Engineer: The target is a response regulatory domain-containing protein from the FCB group of bacteria, possibly just one domain of it.

Target sequence: MAKLLVVDDNQSICQLIHGFFSDLKGHTVYTTNVPTEAPDLVREHNPDLALLDIVMPDIHGIDLLKQLREIKRELKAITITAVDDEDIAREAMERRAVEYVTKPLHLNYLDTQVTFQLMS

Starting minibinder: MKEKLKELLEEFVENASDDEEEVKEFLEENGLDPEDEDLIKLLKFIGSVFSKNKKEFSEEEIDSLLEQFAEMLEEFMQ

Predicted structure:
């Protein structure tokens, strides 16, 4: 059991991920549709891992991750990206040692990646 | 069996509900144990996803989610 932070401007994605990891997998899950709230949530809840949508209206998830790691340097993260952006995301993620998953979400695969990150 | 479970879930989400009594009734009507806590949790989760958010998912996303949920349901029934 871990503490997860989900940042995605799509409320349906947040609710899907929240329900899956909280209700079925037993994690504590914090969500926000407002990326600018994420730093405060990191300060308040000290999450073990962040799930960050990479493309949001006002900020990219990579830039947000940089902000969050100023608060918690060892914050683990998985970014969520559309298939259209996968090549750009992969190159950026490899430079920052951040894993990614693509939409449409495959929940068991996402769980495997979350588990792997929490163990490392 | 997965295809039949997916068809079952398609029926469930037509009038999706996260209400426990409605979930138990649906399980019983379809020959599943209405007191199986794992089945209840799964269907309540599915009902919550689709009662609140069905309009926000594309048809392709809905189909993918139902297939994934059918796999989870099949695992609980074994």
């Amino acid at each position: 059991m871990a503490k997860l932070l989900v940042v995605d401007d799509n409320q349906s994605i947040c609710q899907l991920i929240h329900g899956f990891f909280s209700d079925l997998k037993g994690h504590t899950v914090y969500t926000t549709n407002v990326p600018t709230e994420a730093p405060d949530l990191v300060r308040e809840h000290n999450p073990d891992l962040a799930l960050l949508d990479i493309v949001m209206p006002d900020i990219h998830g990579i830039d947000l991750l940089k902000q969050l790691r100023e608060i918690k340097r060892e914050l683990k993260a998985i970014t969520i990206t559309a298939v259209d952006d996968e090549d750009i995301a992969r190159e950026a993620m490899e430079r920052r040692a951040v894993e990614y998953v693509t939409k449409p979400l495959h929940l068991n695969y996402l769980d495997t990646q979350v588990t792997f990150q929490l163990m490392s | 069996m997965k295809e039949k479970l997916k068809e079952l879930l398609e029926e469930f989400v037509e009038n999706a509900s996260d209400d426990e009594e409605e979930v138990k009734e649906f399980l019983e009507e379809n020959g599943l144990d209405p007191e199986d806590e794992d089945l209840i949790k799964l269907l309540k989760f599915i009902g919550s996803v689709f009662s609140k958010n069905k309009k926000e998912f594309s048809e392709e996303e809905i189909d993918s989610l139902l297939e994934q949920f059918a796999e989870m349901l099949e695992e609980f029934m074994q």

What is the site like?

Analyst: The target offers a hydrophobic patch around L16, F20, L24 and L107, edged by polar S12, Q15 and D23, with the P104 to H106 loop alongside. All structures and outcomes here come from computation, not from measurements of binding.

The binder's third helix lays F45 and V49 on the patch, and its fourth adds L65, F69 and M72, with Q68 hydrogen bonding to the target's backbone. Binder loop residues N53, E56 and F57 gather around target S12.

Engineer: Each mutant carries swaps in the parent, the best binder so far. What does K52->D + F57->E + F69->A do?

Analyst: Predicted binding is far weaker, with no reliable pose. In the parent, K52 grazes target Q15, F57 rests on target S12 and F69 on target L107. Removing both aromatic rings probably costs packing, though the swaps can't be separated.

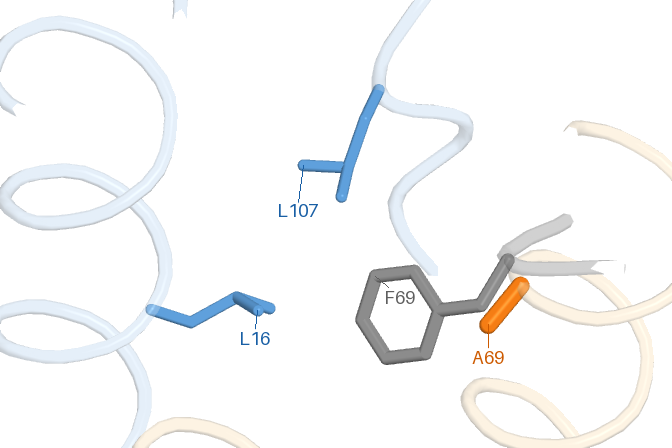
F69->A overlaid on the parent's pose near target L16 and L107, with the old side chain gray, the new one orange and target residues blue. Each close-up shows one of several predicted models, with close polar atoms joined by dashes; some don't hold up in repeat predictions, and the text doesn't count them.

Engineer: And K2->E + K52->N + K55->D?

Analyst: Predicted affinity is about the same, so the parent stays. Binder positions 2 and 55 have no steady target contact either way, and N52 brushes target Q15 as lysine did. These peripheral positions seem to tolerate changes in charge.

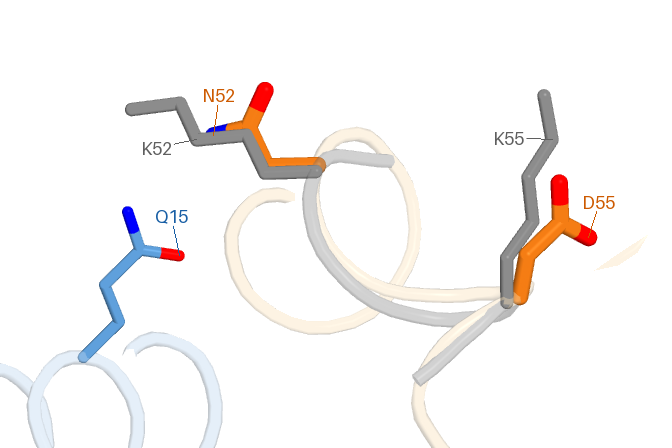
K52->N and K55->D with target Q15.

Engineer: How does K41->R + F45->Y fare?

Analyst: It is predicted to stabilize the complex and becomes the parent. Lysine only skimmed target D23 and L24, whereas arginine packs against both, and its broad, positive tip may suit the aspartate. Y45 still lies on target G19, F20 and L24 and now hydrogen bonds to the backbone of target L16. Either swap could be responsible.

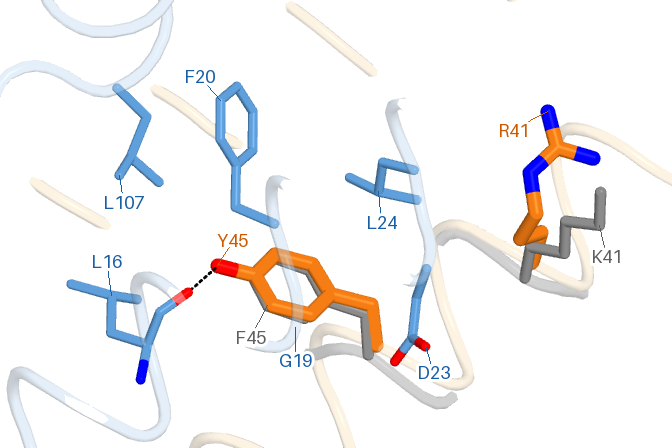
F45->Y and K41->R with target L16, G19, F20, D23 and L24.

Engineer: What about R41->M + E56->K + F69->Y?

Analyst: A large predicted loss, and the binder has no convincing placement. Methionine removes the positive charge beside target D23, lysine reverses the charge beside target S12, and tyrosine brings a hydroxyl to a hydrophobic contact with target L107. Any of these might hurt.

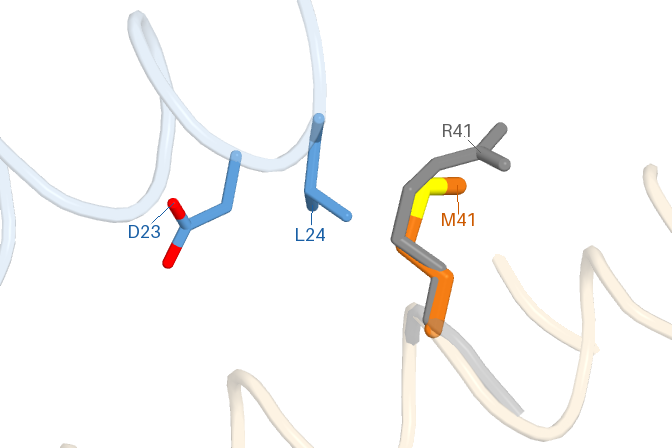
R41->M overlaid on the parent's pose, with target D23 and L24.

Engineer: Take L42->A + Y45->F.

Analyst: Predicted affinity is much lower. F45 still covers target G19, F20 and L24 but cannot hydrogen bond to the backbone of target L16. A42, like the leucine, hardly reaches target L24, while binder M72 trades target L107 for L24. The lost bond may contribute, and the smaller alanine may let the helices shift.

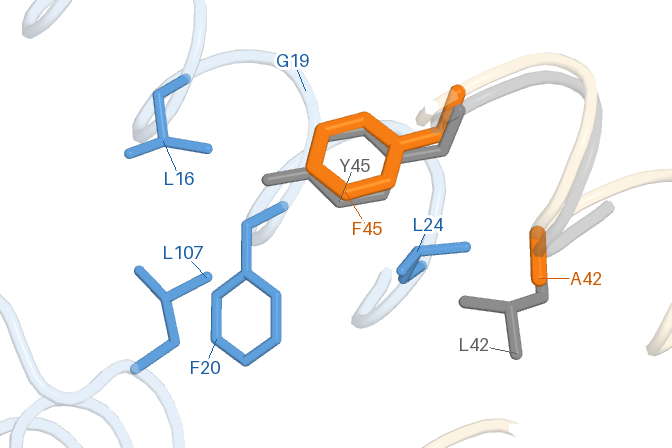
Y45->F and L42->A with target L16, G19, F20, L24 and L107.

Engineer: What happens with Y45->M + E61->L?

Analyst: Predicted binding is essentially unchanged, and the parent stays. M45 loses the hydrogen bond but packs against target G19, F20, D23 and L24. Binder position 61, previously out of steady contact, now grazes target I13 and P104. Binder R41 gains a hydrogen bond to the backbone of target L24 and binder L42 settles against that leucine, while binder M72 leaves target L107. The tyrosine's bond thus looks replaceable when other contacts compensate.

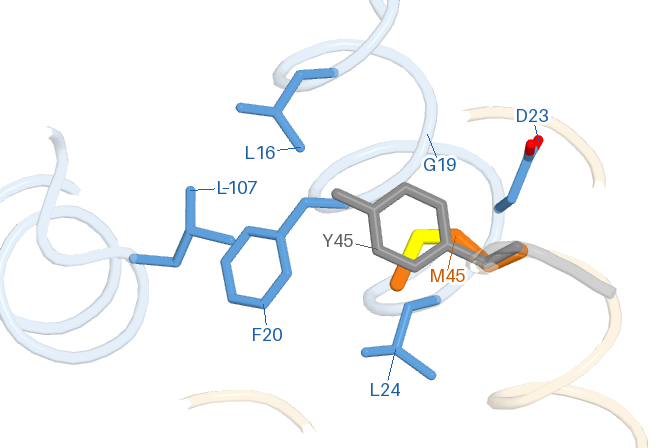
Y45->M with target L16, G19, F20, D23, L24 and L107.

Engineer: And L42->S + F57->V?

Analyst: This is predicted to destabilize the complex severely, leaving its arrangement uncertain. L42 only skims target L24, so serine may do more harm to the binder's own packing. Valine has much less surface than F57 to lay against target S12.

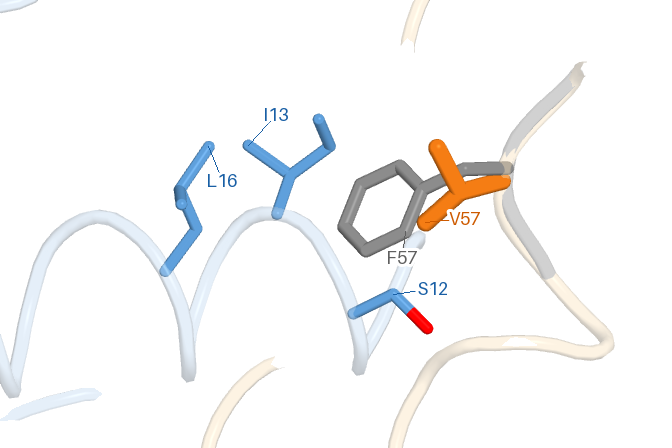
F57->V overlaid on the parent's pose, with target S12, I13 and L16.

Engineer: What comes of L42->R + K52->R + E61->N?

Analyst: Much weaker predicted binding, without a dependable pose. The parent's contacts explain little: L42 and K52 only brush target L24 and Q15, and E61 has no steady partner. Since binder positions 52 and 61 accept other changes, a charge replacing the leucine is a plausible suspect.

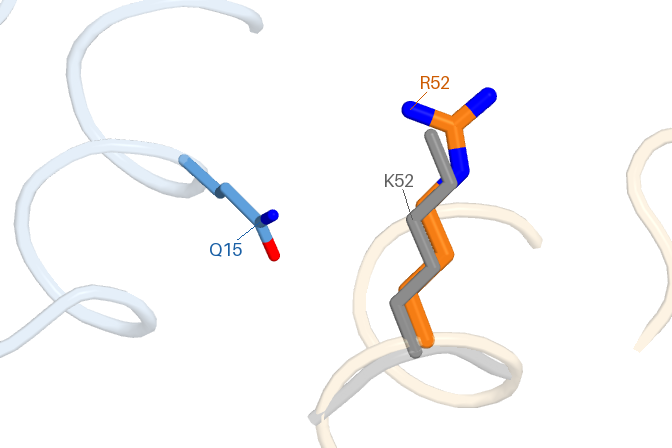
K52->R with target Q15.

Engineer: How about E61->W + S64->T + L65->K?

Analyst: Predicted affinity falls far below the parent's, and no clear pose emerges. L65 packs against target L16, so lysine would put a charge into a hydrophobic contact. Bulky tryptophan might also crowd the interface. Threonine is a milder change, at a position that just brushes target H106.

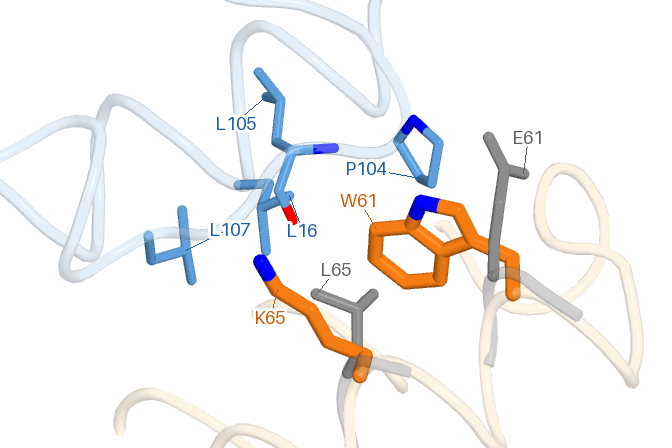
L65->K and E61->W overlaid on the parent's pose, with target L16, P104, L105 and L107.

Engineer: What does L39->I + N53->S + S64->Y give?

Analyst: A predicted gain, making it the new parent. Where serine hardly reached target H106, Y64 packs against target P104 and H106, whose rings suit an aromatic neighbor. S53 gives up the hydrogen bond to target S12 but keeps its packing there and the bond to target Q15. Binder position 39 has no steady contact. The tyrosine is the likeliest contributor, though it isn't tested alone.

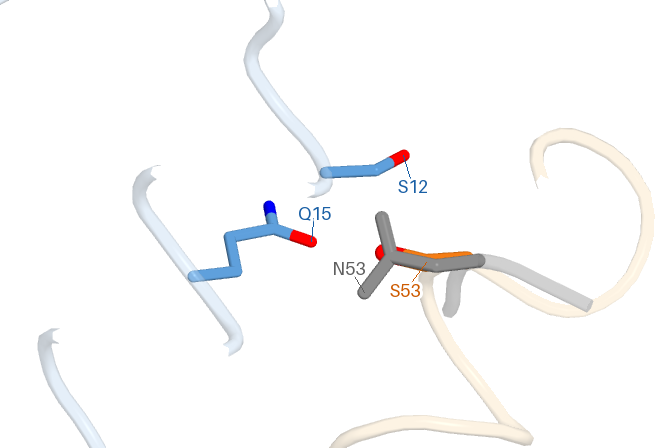
N53->S with target S12 and Q15.

Engineer: And V13->I + K44->R + F76->L?

Analyst: Predicted binding is stronger, so this mutant takes over as parent. None of these binder positions touches the target steadily, before or after, so contacts don't explain it. An effect on the binder's own fold is possible.

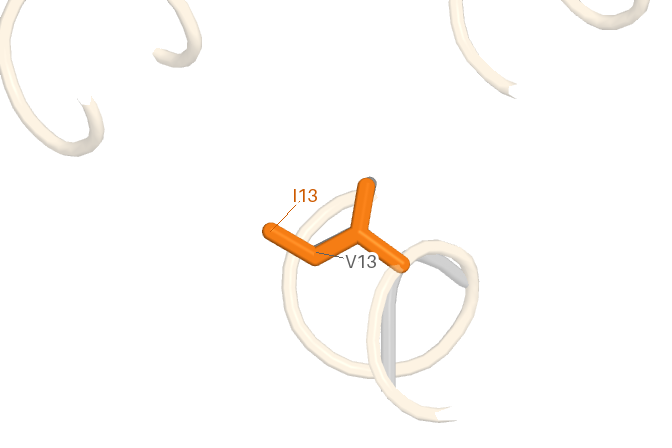
V13->I in the binder, with no target residue close enough to draw.

Engineer: Consider L42->M + Q68->I + M72->L.

Analyst: The predicted loss is large, with no trustworthy pose. Q68 packs on target H106 and hydrogen bonds to the backbone of target L105 and L107, bonds an isoleucine side chain cannot make. Branched leucine may also fit target F20 and L107 less well than flexible M72, and L42->M alters a residue just touching target L24.

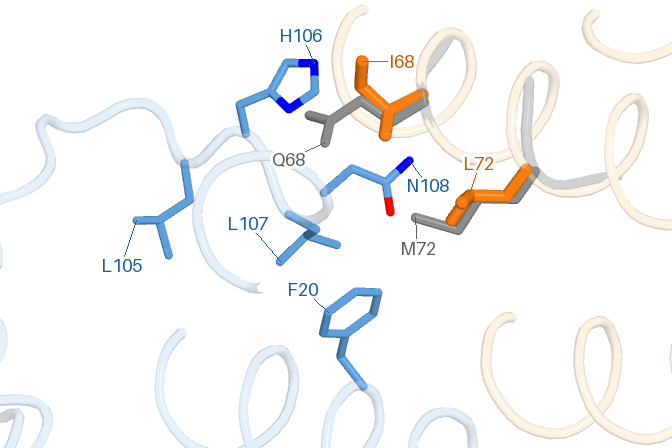
Q68->I and M72->L overlaid on the parent's pose, with target F20, L105, H106 and L107.

Engineer: What about R41->Y + Y45->F + V49->A?

Analyst: Predicted affinity drops sharply, and the binder's position is unresolved. The mutant removes arginine from beside target D23 and L24, the hydroxyl that bonds to target L16, and some of the bulk that V49 sets against that same leucine. Together these probably loosen the third helix's hold.

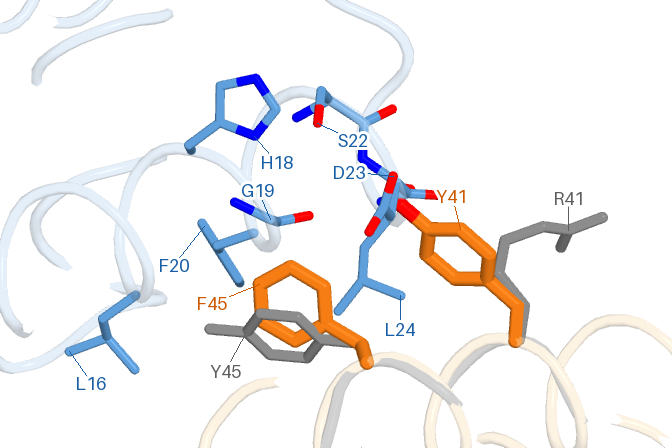
Y45->F and R41->Y overlaid on the parent's pose, with target L16, G19, F20, D23 and L24.

Engineer: How does Y45->F + L65->A + M72->F do?

Analyst: It is predicted to destabilize the complex greatly, with no settled pose. Target L16 stands to lose both the hydrogen bond from Y45 and the packing from L65. A rigid ring may also be awkward where M72 fits against target F20 and L107.

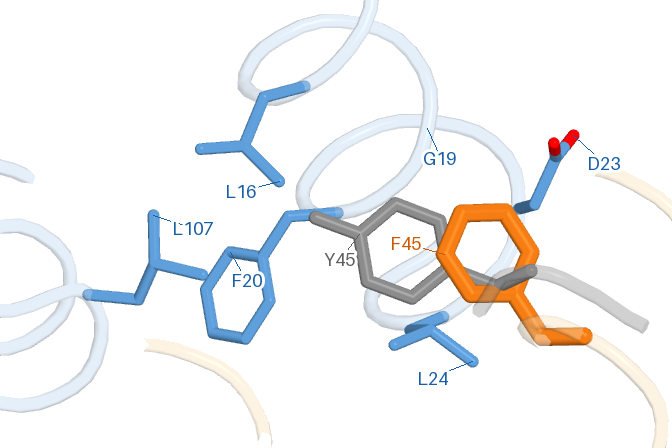
Y45->F with target L16, G19, F20, D23, L24 and L107.

Engineer: And E56->R + F57->E?

Analyst: Predicted binding is weaker. In this parent, E56 hydrogen bonds to target S12 and F57 packs against it, whereas both replacements only graze it. Binder Y64 also loses its packing on target H106, suggesting that changes in this loop reach the fourth helix.

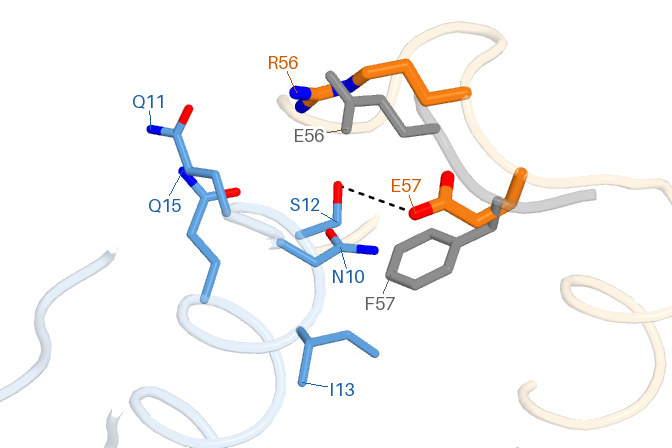
E56->R and F57->E with target N10, Q11, S12, I13 and Q15.

Engineer: Where does Y45->R + E56->Y + F69->K land?

Analyst: Far lower in predicted affinity, with no credible pose. Charged side chains replace the rings lying on target F20, L24 and L107, and burying charge there is probably costly. The glutamate that bonds to target S12 is gone too.

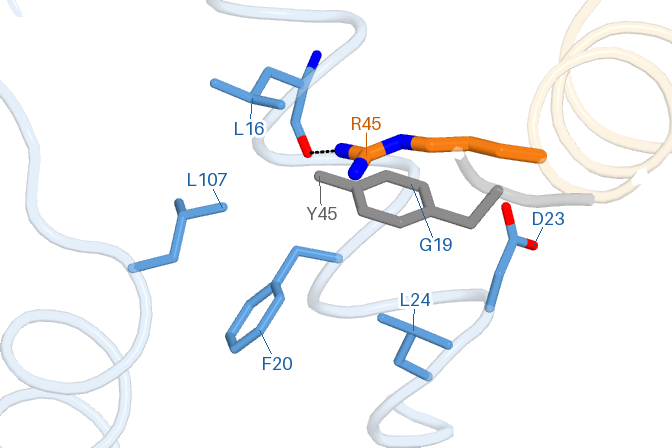
Y45->R with target L16, G19, F20, D23, L24 and L107.

Engineer: What is the result of R41->L + Y45->F + F57->L?

Analyst: A heavy predicted loss, with the docking left uncertain. Leucine offers target D23 no positive charge, F45 has no hydroxyl for the backbone of target L16, and the ring against target S12 is removed. The binder may be losing its grip at both ends of the site.

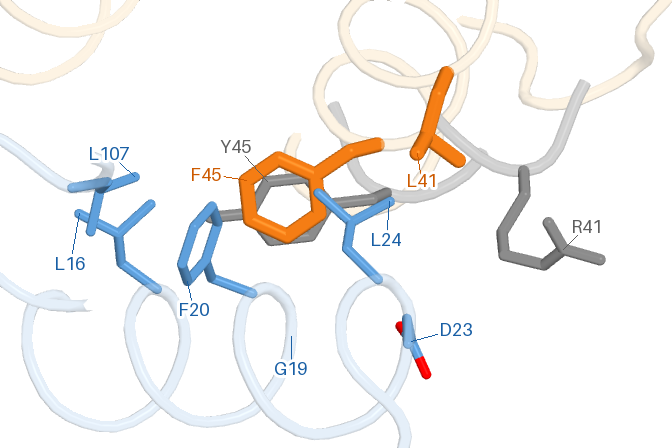
Y45->F and R41->L with target L16, G19, F20, D23 and L24.

Engineer: And R41->L + Y45->F + E56->S?

Analyst: Predicted affinity is lower. L41 keeps target L24 but loses D23, and F45 keeps its packing without the backbone bond. S56 still hydrogen bonds to target S12. This mutant shares its other swaps with the previous one yet holds a pose and loses less, suggesting that F57->L is more damaging than E56->S.

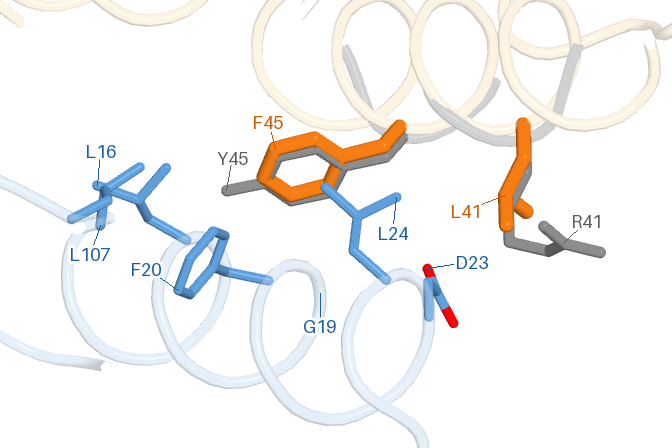
Y45->F and R41->L beside target G19, F20, D23 and L24.

Engineer: What about Y45->F + E56->Q + L65->A?

Analyst: Predicted binding is far weaker, and no pose is well supported. Glutamine could in principle still bond to target S12. Y45->F + L65->A again removes a hydrogen bond and packing at target L16, which may be the shared problem in both mutants carrying that pair.

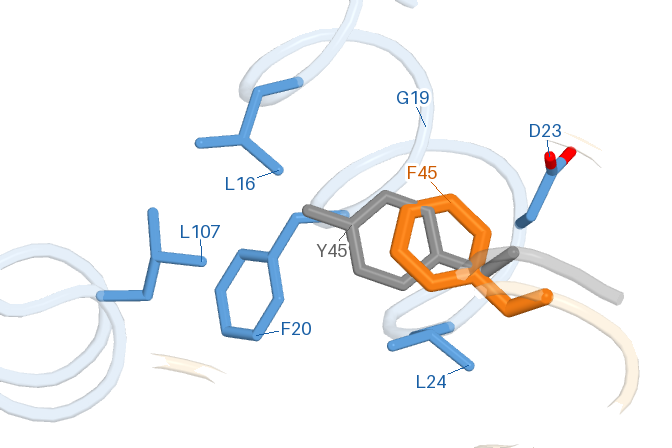
Y45->F with target L16, G19, F20, D23, L24 and L107.

Engineer: Which design comes out best overall?

Analyst: The one carrying V13->I + L39->I + K41->R + K44->R + F45->Y + N53->S + S64->Y + F76->L. Its predicted binding is far stronger than the starting design's, and its interface is modelled with confidence.

Final sequence: MKEKLKELLEEFIENASDDEEEVKEFLEENGLDPEDEDIIRLLRYIGSVFSKSKKEFSEEEIDYLLEQFAEMLEELMQ

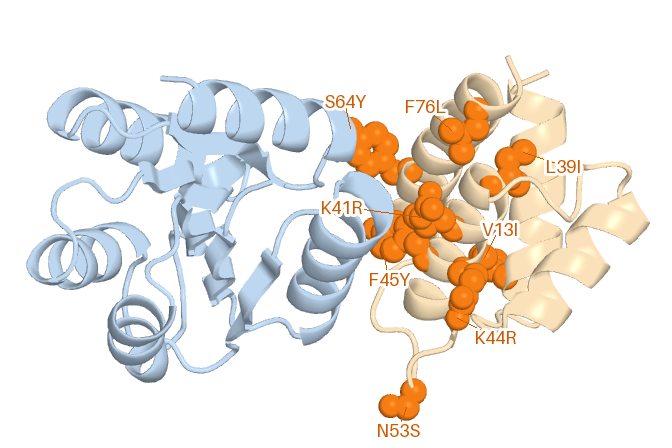
The final complex, with the target pale blue, the binder pale orange and side chains that differ from the start as orange spheres.

Engineer: So what does this target want from a binder?

Analyst: The predictions favor a well-covered hydrophobic patch, with binder V49 and L65 on target L16, and binder F69 and M72 on target L107, the methionine also reaching target F20. At binder position 45 they favor tyrosine, which packs and hydrogen bonds to the target's backbone, though methionine is tolerated alongside E61->L.

Around the rim, they favor arginine at binder position 41 beside target D23 and L24, tyrosine at 64 against target P104 and H106, and glutamine at 68 for the backbone of target L105 and L107. Target S12 seems to suit a hydrogen-bonding side chain at binder position 56 and phenylalanine at 57.

They disfavor charges at binder positions 45, 65 and 69, smaller side chains at 49, 57, 65 and 69, a return to phenylalanine at 45, and replacing L42 despite its slight target contact. Since the swaps all come in groups, each single-position preference remains an inference.